# Side-chain swaps in a minibinder against an O-methyltransferase

The starting design is a 63-residue minibinder that sets four strands and their loops against an O-methyltransferase from the Terrabacteria group.

Target sequence: MDELQGVQRPMHAERVSKCAAEYGFTASCDDLTGSFLRMLAANRRQSTILELGTGVGHSTAWLLDGMDQDSRLYSVEMDEQCSNIAREVLGDDPRLHLFAQDGGEYIEQHKSEQYDVIFADTWPGKFYLVEEVLGMVKPGGLYIIDDLNPQPNWPEDHEDKVSKLVSYLESREDFHLSKLNWSTGLILMTKKS

Starting binder: MSFLEVDESDLELIATEYDRYMYRAIFREGDDTRTGYLIVYKKKDGYKYYFIDENFRLLEVKN

Here is the predicted structure of the unmutated complex.
């Protein structure tokens, strides 16, 4: 089965890729992961979504395309240049709140807040502060990470970090866990009600 | 109060992401030692340090 056959890419994801290329950046999120995130966003109504790691806005565009008008997306990126690219293409969407900020500081400042969906695509909320971010997931909400299947270009220490992270998530009794071989490898965690 | 310390000689840089540096570390806690990770975030006007255990649980934050 061709997982992308019949999947229409959002116009704004196309614009993000084009804008990023003009500034010498490559896309940071593949279309398989993006299409899955869009489906998860569309399966919820009036949801509050946190994205840790906007990048240039590729996954952000997919999430926005799935969201209803009453949903809100909070997206955090520490690289100001990447954040500015995302703002240029996506900044007119009133559902989107972009933060040009370190993700660790965002988590510390917002750890009492609760989200329906958290996508962690950078170190903070994944390789550190993961316990804090899991505490920010609403009952019935989702925590999502990608880039879990070994890749030929991984640094020597990266596989060890991923293994330790996966073991920690497996140990959580307050979440249901699913592992998917979709795209780069995904883990979905839903907080028990 | 800070209970964890680390000497530069007990740090091994293993990864970077933007202005973040991840070190494998040997921490001192009084007379005892424990292994873990140090995340250093280089700010415009200083540094922030996250002391992390081997299970990715936060032990201590220093500004």
């Amino acid at each position: 089965m061709d997982e992308l056959q019949g999947v229409q890419r959002p116009m704004h994801a196309e614009r993000v890729s084009k804008c990023a290329a003009e500034y010498g950046f490559t896309a940071s999120c593949d279309d398989l992961t993006g299409s899955f995130l869009r489906m998860l966003a569309a399966n919820r109504r009036q949801s509050t979504i946190l994205e840790l790691g906007t990048g240039v806005g590729h996954s952000t565009a997919w999430l926005l395309d799935g969201m209803d008008q009453d949903s809100r997306l909070y997206s955090v990126e520490m690289d100001e240049q990447c954040s500015n690219i995302a703002r240029e293409v996506l900044g007119d969407d009133p559902r989107l709140h972009l933060f040009a900020q370190d993700g660790g500081e965002y988590i510390e400042q917002h750890k009492s807040e609760q989200y329906d969906v958290i996508f962690a695509d950078t170190w903070p909320g994944k390789f550190y502060l993961v316990e804090e971010v899991l505490g920010m997931v609403k009952p019935g909400g989702l925590y999502i990470i990608d880039d879990l299947n070994p890749q030929p270009n991984w640094p020597e220490d990266h596989e060890d970090k991923v293994s330790k992270l996966v073991s920690y998530l497996e140990s959580r009794e307050d979440f249901h866990l699913s592992k998917l071989n979709w795209s780069t490898g995904l883990i979905l965690m839903t907080k028990k009600s | 109060m800070s209970f964890l310390e680390v000497d530069e000689s007990d740090l091994e840089l293993i990864a970077t992401e933007y202005d973040r540096y991840m070190y494998r570390a040997i921490f001192r806690e009084g007379d005892d030692t424990r292994t873990g990770y140090l995340i250093v975030y280089k700010k415009k006007d200083g540094y922030k340090y996250y002391f992390i255990d081997e299970n990715f649980r936060l032990l201590e934050v220093k500004n």

Binder Glu17, Arg20 and Met22 gather around target Trp123, while binder Ile39, Tyr50 and Ile52 rest against target Tyr128. Both target aromatics lie in loops, and salt bridges reach the nearby helices. All structures and outcomes described here come from computational predictions of the interface, not from measurement. Each candidate is compared with its parent sequence, the best design up to that point.

## Glutamate 17 to tryptophan

In summary, this swap is a large predicted setback. In the first strand, Glu17 lies against target Thr122 and Trp123 and hydrogen-bonds to the Trp123 backbone. With tryptophan there, the binder cannot be placed reliably. The bulky ring plausibly fails to replace the carboxylate as a hydrogen-bond acceptor. The swap is dropped.

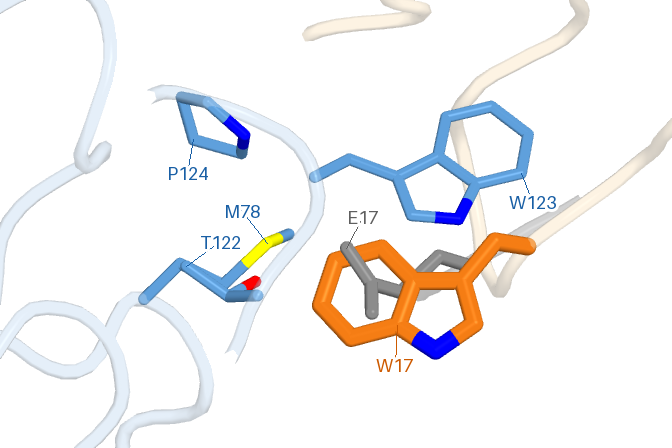
Glutamate 17 to tryptophan near target Thr122 and Trp123, with the old side chain gray, the new one orange and target residues blue. Only one of the repeated predictions is pictured each time, with dashes for its possible hydrogen bonds; a bond that most other predictions lack is treated as absent in the text.

## Glutamate 12 to lysine

Here glutamate 12 to lysine is examined, and predicted binding is enhanced. Glu12, in the first strand, has no stable partner, whereas Lys12 forms a salt bridge with target Asp157. A positive charge appears to suit this acidic spot. Elsewhere, binder Met22 gains target Phe127 and binder Asn55 meets target Tyr168, although binder Tyr37 loses its hydrogen bond to target Lys164. Lys12 is carried forward.

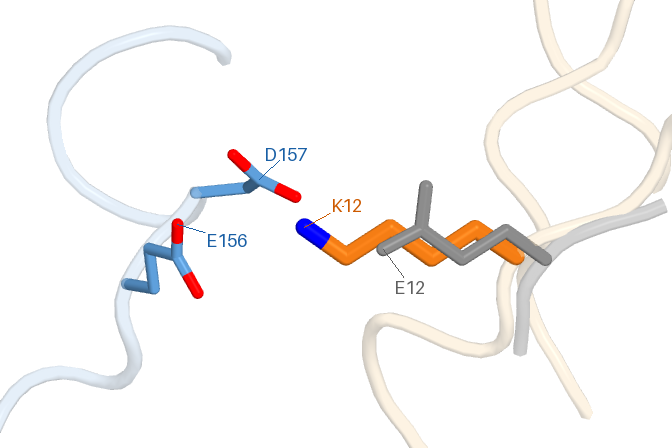
Glutamate 12 to lysine beside target Glu156 and Asp157.

## Methionine 22 to leucine and phenylalanine 56 to methionine

Against this target, the pair is modelled as strongly unfavorable. In the second strand, Leu22 keeps target Trp123 and Lys161 but loses Phe127. In a loop, Met56 keeps target Phe127 and Lys164 but loses Lys161 and Leu165. The binder's Lys12 salt bridge also disappears. Leucine's shorter reach and the missing ring could each thin the packing. Neither swap is kept.

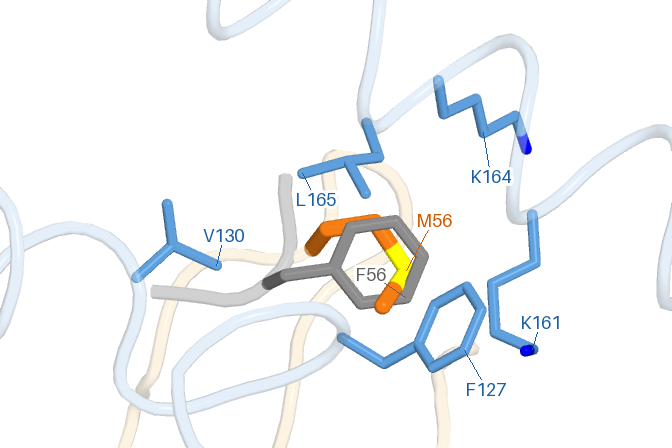
Phenylalanine 56 to methionine among target Phe127, Lys161, Lys164 and Leu165.

## Aspartate 19 to lysine and tyrosine 41 to leucine

For these swaps, binding is expected to rise. Loop residue Asp19 only grazes target Met78, whereas the longer Lys19 settles against it. In the third strand, Leu41 retains the tyrosine's contacts with target Met78 and Asp102. Binder Glu17 gains a hydrogen bond to target Trp123, while binder Tyr18 loses one to target Glu77 and binder Arg20 leaves target Met78. Lysine may suit this acidic neighborhood, but the swaps' contributions cannot be separated. Both enter the parent sequence.

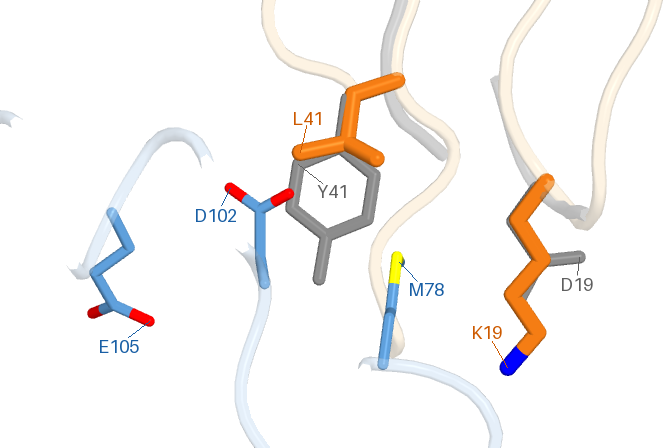
Tyrosine 41 to leucine and aspartate 19 to lysine with target Met78, Asp102 and Glu105.

## Lysine 48 to arginine and isoleucine 52 to methionine

The complex bearing these swaps is predicted to be looser than with the parent sequence. Both fourth-strand positions keep their partners: Arg48 bridges to target Glu108, and Met52 rests on target Tyr128. The contacts do not explain the decline, and the candidate is set aside.

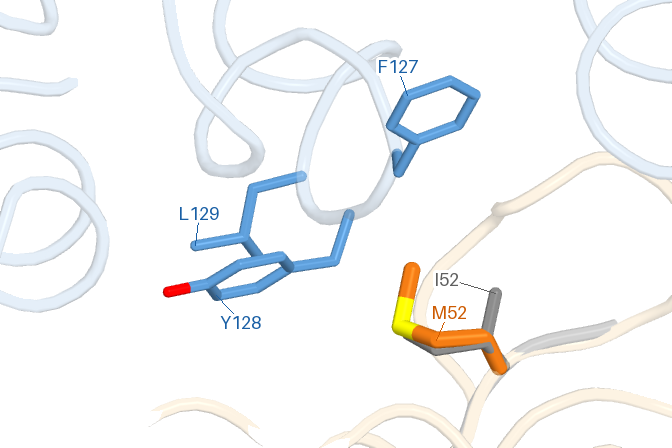
Isoleucine 52 to methionine near target Phe127, Tyr128 and Leu129.

## Alanine 15 to leucine, tyrosine 18 to methionine and tyrosine 21 to methionine

Taken together, these swaps are a large computed setback. In the parent sequence, Ala15 sits against target Trp123, loop residue Tyr18 covers target Met78 and Asp79, and second-strand Tyr21 brushes target Trp123. The candidate has no dependable placement, so its contacts are unknown. Crowding by leucine is one possibility, but no swap is isolated. None is retained.

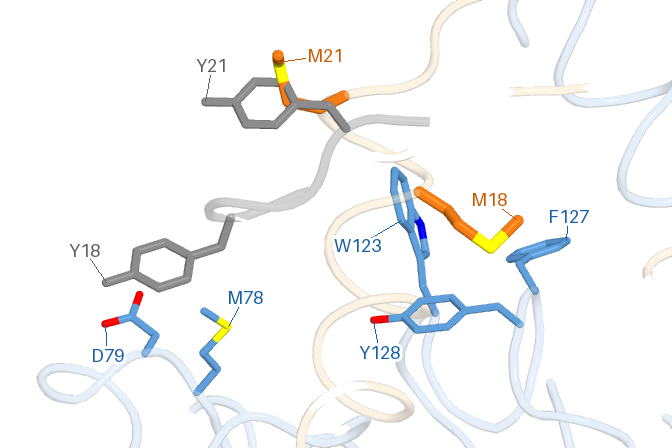
Tyrosines 18 and 21 to methionine, laid onto the parent's pose near target Met78, Asp79 and Trp123.

## Arginine 24 to glutamate, tyrosine 50 to isoleucine and arginine 57 to lysine

Here three swaps are examined, and predicted binding is greatly diminished. Second-strand Arg24 sits near a like charge, target Lys164, but Glu24 also meets like charges, target Asp157 and Asp160. Ile50 keeps target Tyr128 while losing Leu129 and the tyrosine's hydrogen bond to Glu108. Loop residue Lys57 bridges to target Glu131 but lacks the arginine's contact with target Tyr168. Binder Arg20 also loses its hydrogen bond to target Tyr128. Repulsion and lost contacts may both contribute, and the parent sequence stands.

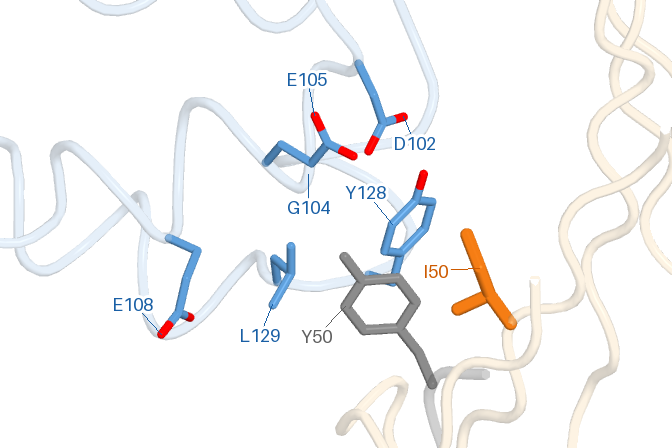
Tyrosine 50 to isoleucine beside target Glu108, Tyr128 and Leu129.

## Alanine 15 to glycine, tyrosine 18 to glutamine and glutamate 54 to aspartate

This combination is modelled as favorable toward the target. Gln18 keeps target Met78, gives up Asp79 and hydrogen-bonds to Glu77, a natural partner for an amide. Gly15 retains little of alanine's contact with target Trp123, and the shorter loop residue Asp54 loses the salt bridge to target Lys164.

Elsewhere, binder Tyr50 gains packing against target Glu108. Target Trp123 loses binder Ile39 and the added hydrogen bond from binder Glu17, and target Met78 loses binder Leu41. Given these losses, the contacts explain the gain only partly, and no single swap can be credited. All three are carried forward.

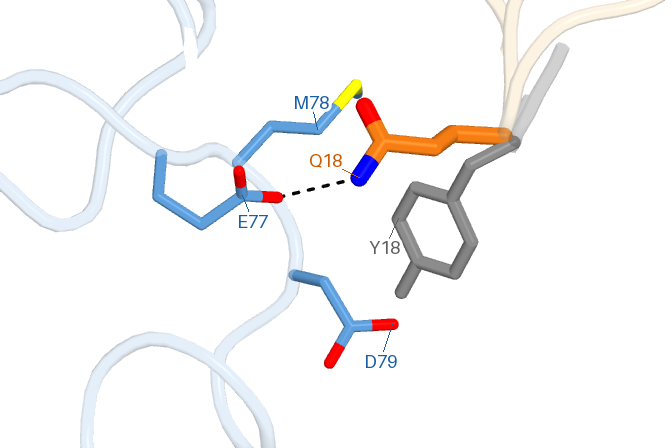
Tyrosine 18 to glutamine with target Glu77, Met78 and Asp79.

## Glutamate 17 to valine

For this swap, binding is expected to fall. Val17 still touches target Trp123 but loses Thr122 and the backbone hydrogen bond. Since both a small and a large hydrophobic replacement fare worse, glutamate's polar tip probably matters here. Glu17 stays.

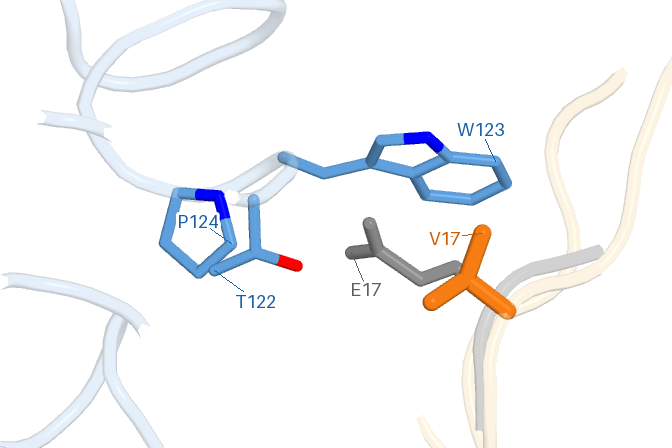
Glutamate 17 to valine near target Thr122, Trp123 and Pro124.

## Tyrosine 21 to phenylalanine

The complex bearing this swap is predicted to be about as tight as with the parent sequence. Either ring only skims target Trp123, suggesting that the hydroxyl contributes little. Binder Tyr50 loses its packing against target Glu108 without evident cost. The swap is not adopted.

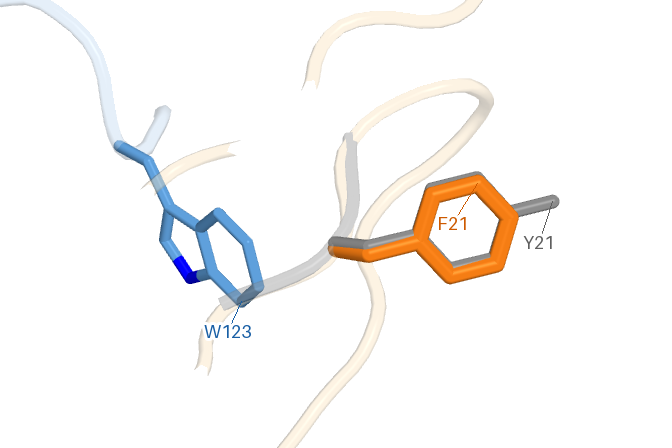
Tyrosine 21 to phenylalanine beside target Trp123.

## Lysine 19 to threonine

In summary, the prediction is a neutral change. Lys19 lies against target Met78, which the shorter Thr19 scarcely reaches, so this contact seems dispensable in the current background. The parent sequence keeps lysine.

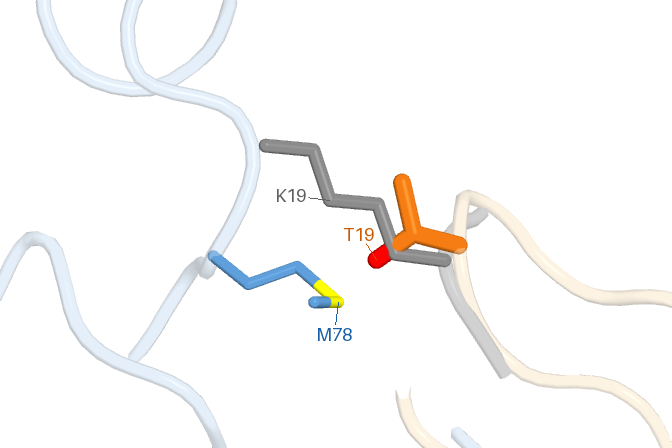
Lysine 19 to threonine beside target Met78.

## Arginine 24 to lysine

Here arginine 24 to lysine is examined, and computed binding is essentially unaffected. Arg24 sits close to the positive target Lys164, whereas Lys24 bridges to target Asp157. Target Lys164 also regains a hydrogen bond with binder Tyr37 and a salt bridge with binder Asp54. These gains bring no clear benefit, perhaps because water competes for such polar groups. Arg24 remains.

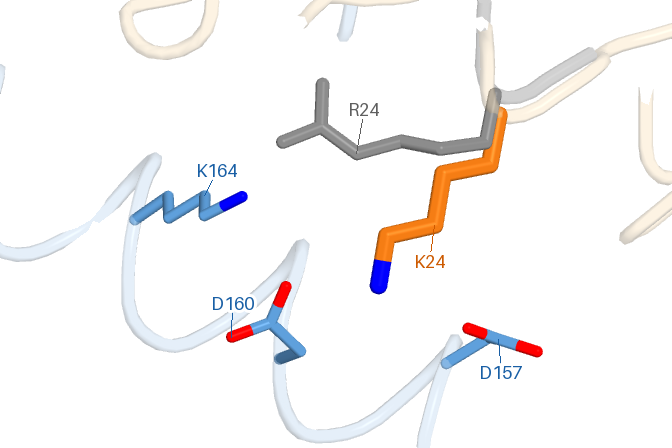
Arginine 24 to lysine among target Asp157, Asp160 and Lys164.

## Glutamate 17 to phenylalanine, arginine 20 to isoleucine and isoleucine 39 to methionine

Against the target, this set is modelled as strongly unfavorable. Second-strand Arg20 lies along target Met78, Trp123, Pro124 and Tyr128, bridges to Asp102 and hydrogen-bonds to Tyr128. Ile20 keeps only the packing against the two aromatics. Phe17 touches target Trp123 but loses Thr122 and the backbone hydrogen bond, while third-strand Met39 preserves contact with target Tyr128. The loss of polar anchors is a likely cause, and the candidate is dropped.

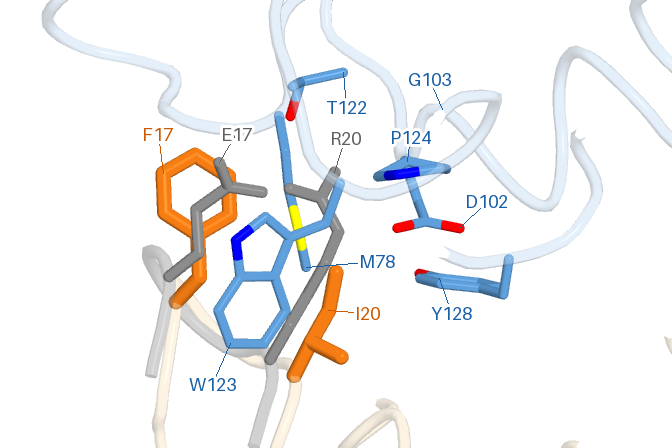
Arginine 20 to isoleucine and glutamate 17 to phenylalanine around target Asp102, Trp123 and Tyr128.

## Isoleucine 14 to valine, tyrosine 21 to phenylalanine and leucine 58 to isoleucine

For these swaps, binding is expected to hold. First-strand Val14 keeps target Asp157, and Phe21 remains marginal to target Trp123. Loop residue Ile58 rests on target Leu129, which leucine only brushes. Binder Ile39 regains target Trp123, but binder Tyr50 loses target Leu129 and binder Lys43 loses its bridge to target Glu105. Gains and losses may cancel, and the parent sequence is unchanged.

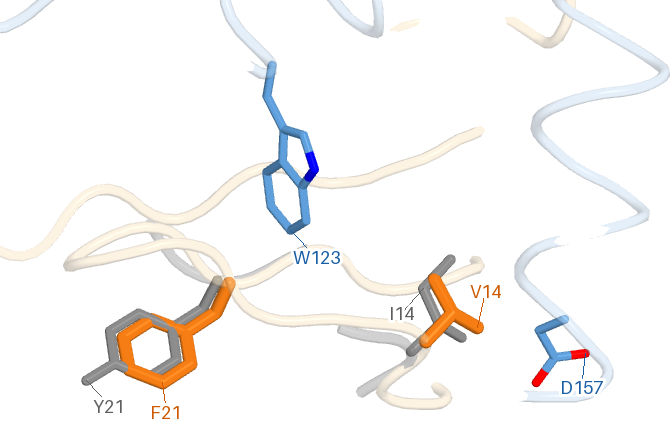
Isoleucine 14 to valine and tyrosine 21 to phenylalanine with target Trp123 and Asp157.

## Glutamine 18 to glycine, aspartate 32 to glutamate and isoleucine 52 to threonine

The complex bearing these swaps is predicted to differ little in strength from the parent's. Gly18 gives up target Glu77 and Met78, Thr52 hardly reaches target Tyr128, and third-strand position 32 has no lasting partner either way. The contacts do not explain why these losses are tolerated. None of the swaps is kept.

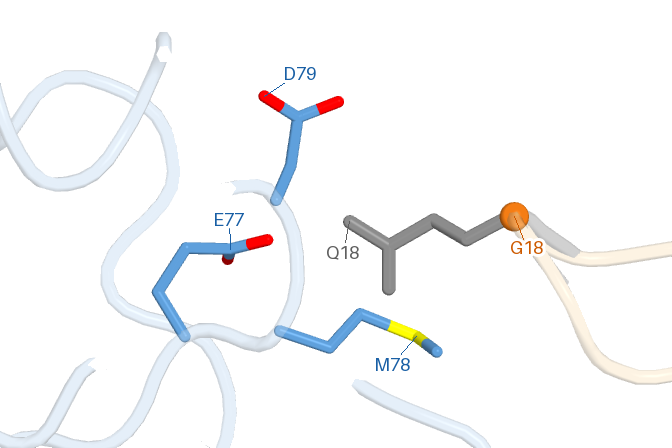
Glutamine 18 to glycine near target Glu77, Met78 and Asp79.

## The final design

The best design carries Lys12, Gly15, Gln18, Lys19, Leu41 and Asp54. Its interface is confidently modelled, and its predicted binding is far better than that of the starting design.

Final binder: MSFLEVDESDLKLIGTEQKRYMYRAIFREGDDTRTGYLIVLKKKDGYKYYFIDDNFRLLEVKN

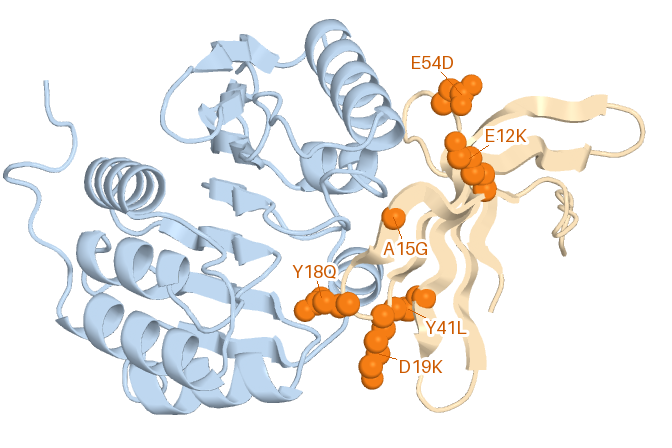
The final complex, with the target pale blue, the binder pale orange and side chains that differ from the start as orange spheres.

## What the predictions favor

The predictions favor polar anchors set within packing around target Trp123, Phe127 and Tyr128. The clearest case is binder Glu17, which hydrogen-bonds to the target backbone. A positive charge at binder position 12, facing target Asp157, is also supported by a single swap.

Combined swaps suggest, less directly, keeping binder Arg20 for target Asp102 and Tyr128, binder Tyr50 for target Glu108 and Leu129, and the binder's long Met22 and aromatic Phe56 for target Phe127 and the adjoining helix. Binder positions 18, 19 and 21 appear more tolerant, at least of glycine, threonine and phenylalanine, respectively.

The predictions disfavor hydrophobic replacements for binder Glu17, as well as combinations that strip polar groups from positions 20 or 50, reduce packing at 22 and 56, or place an acid at 24 beside the target's aspartates.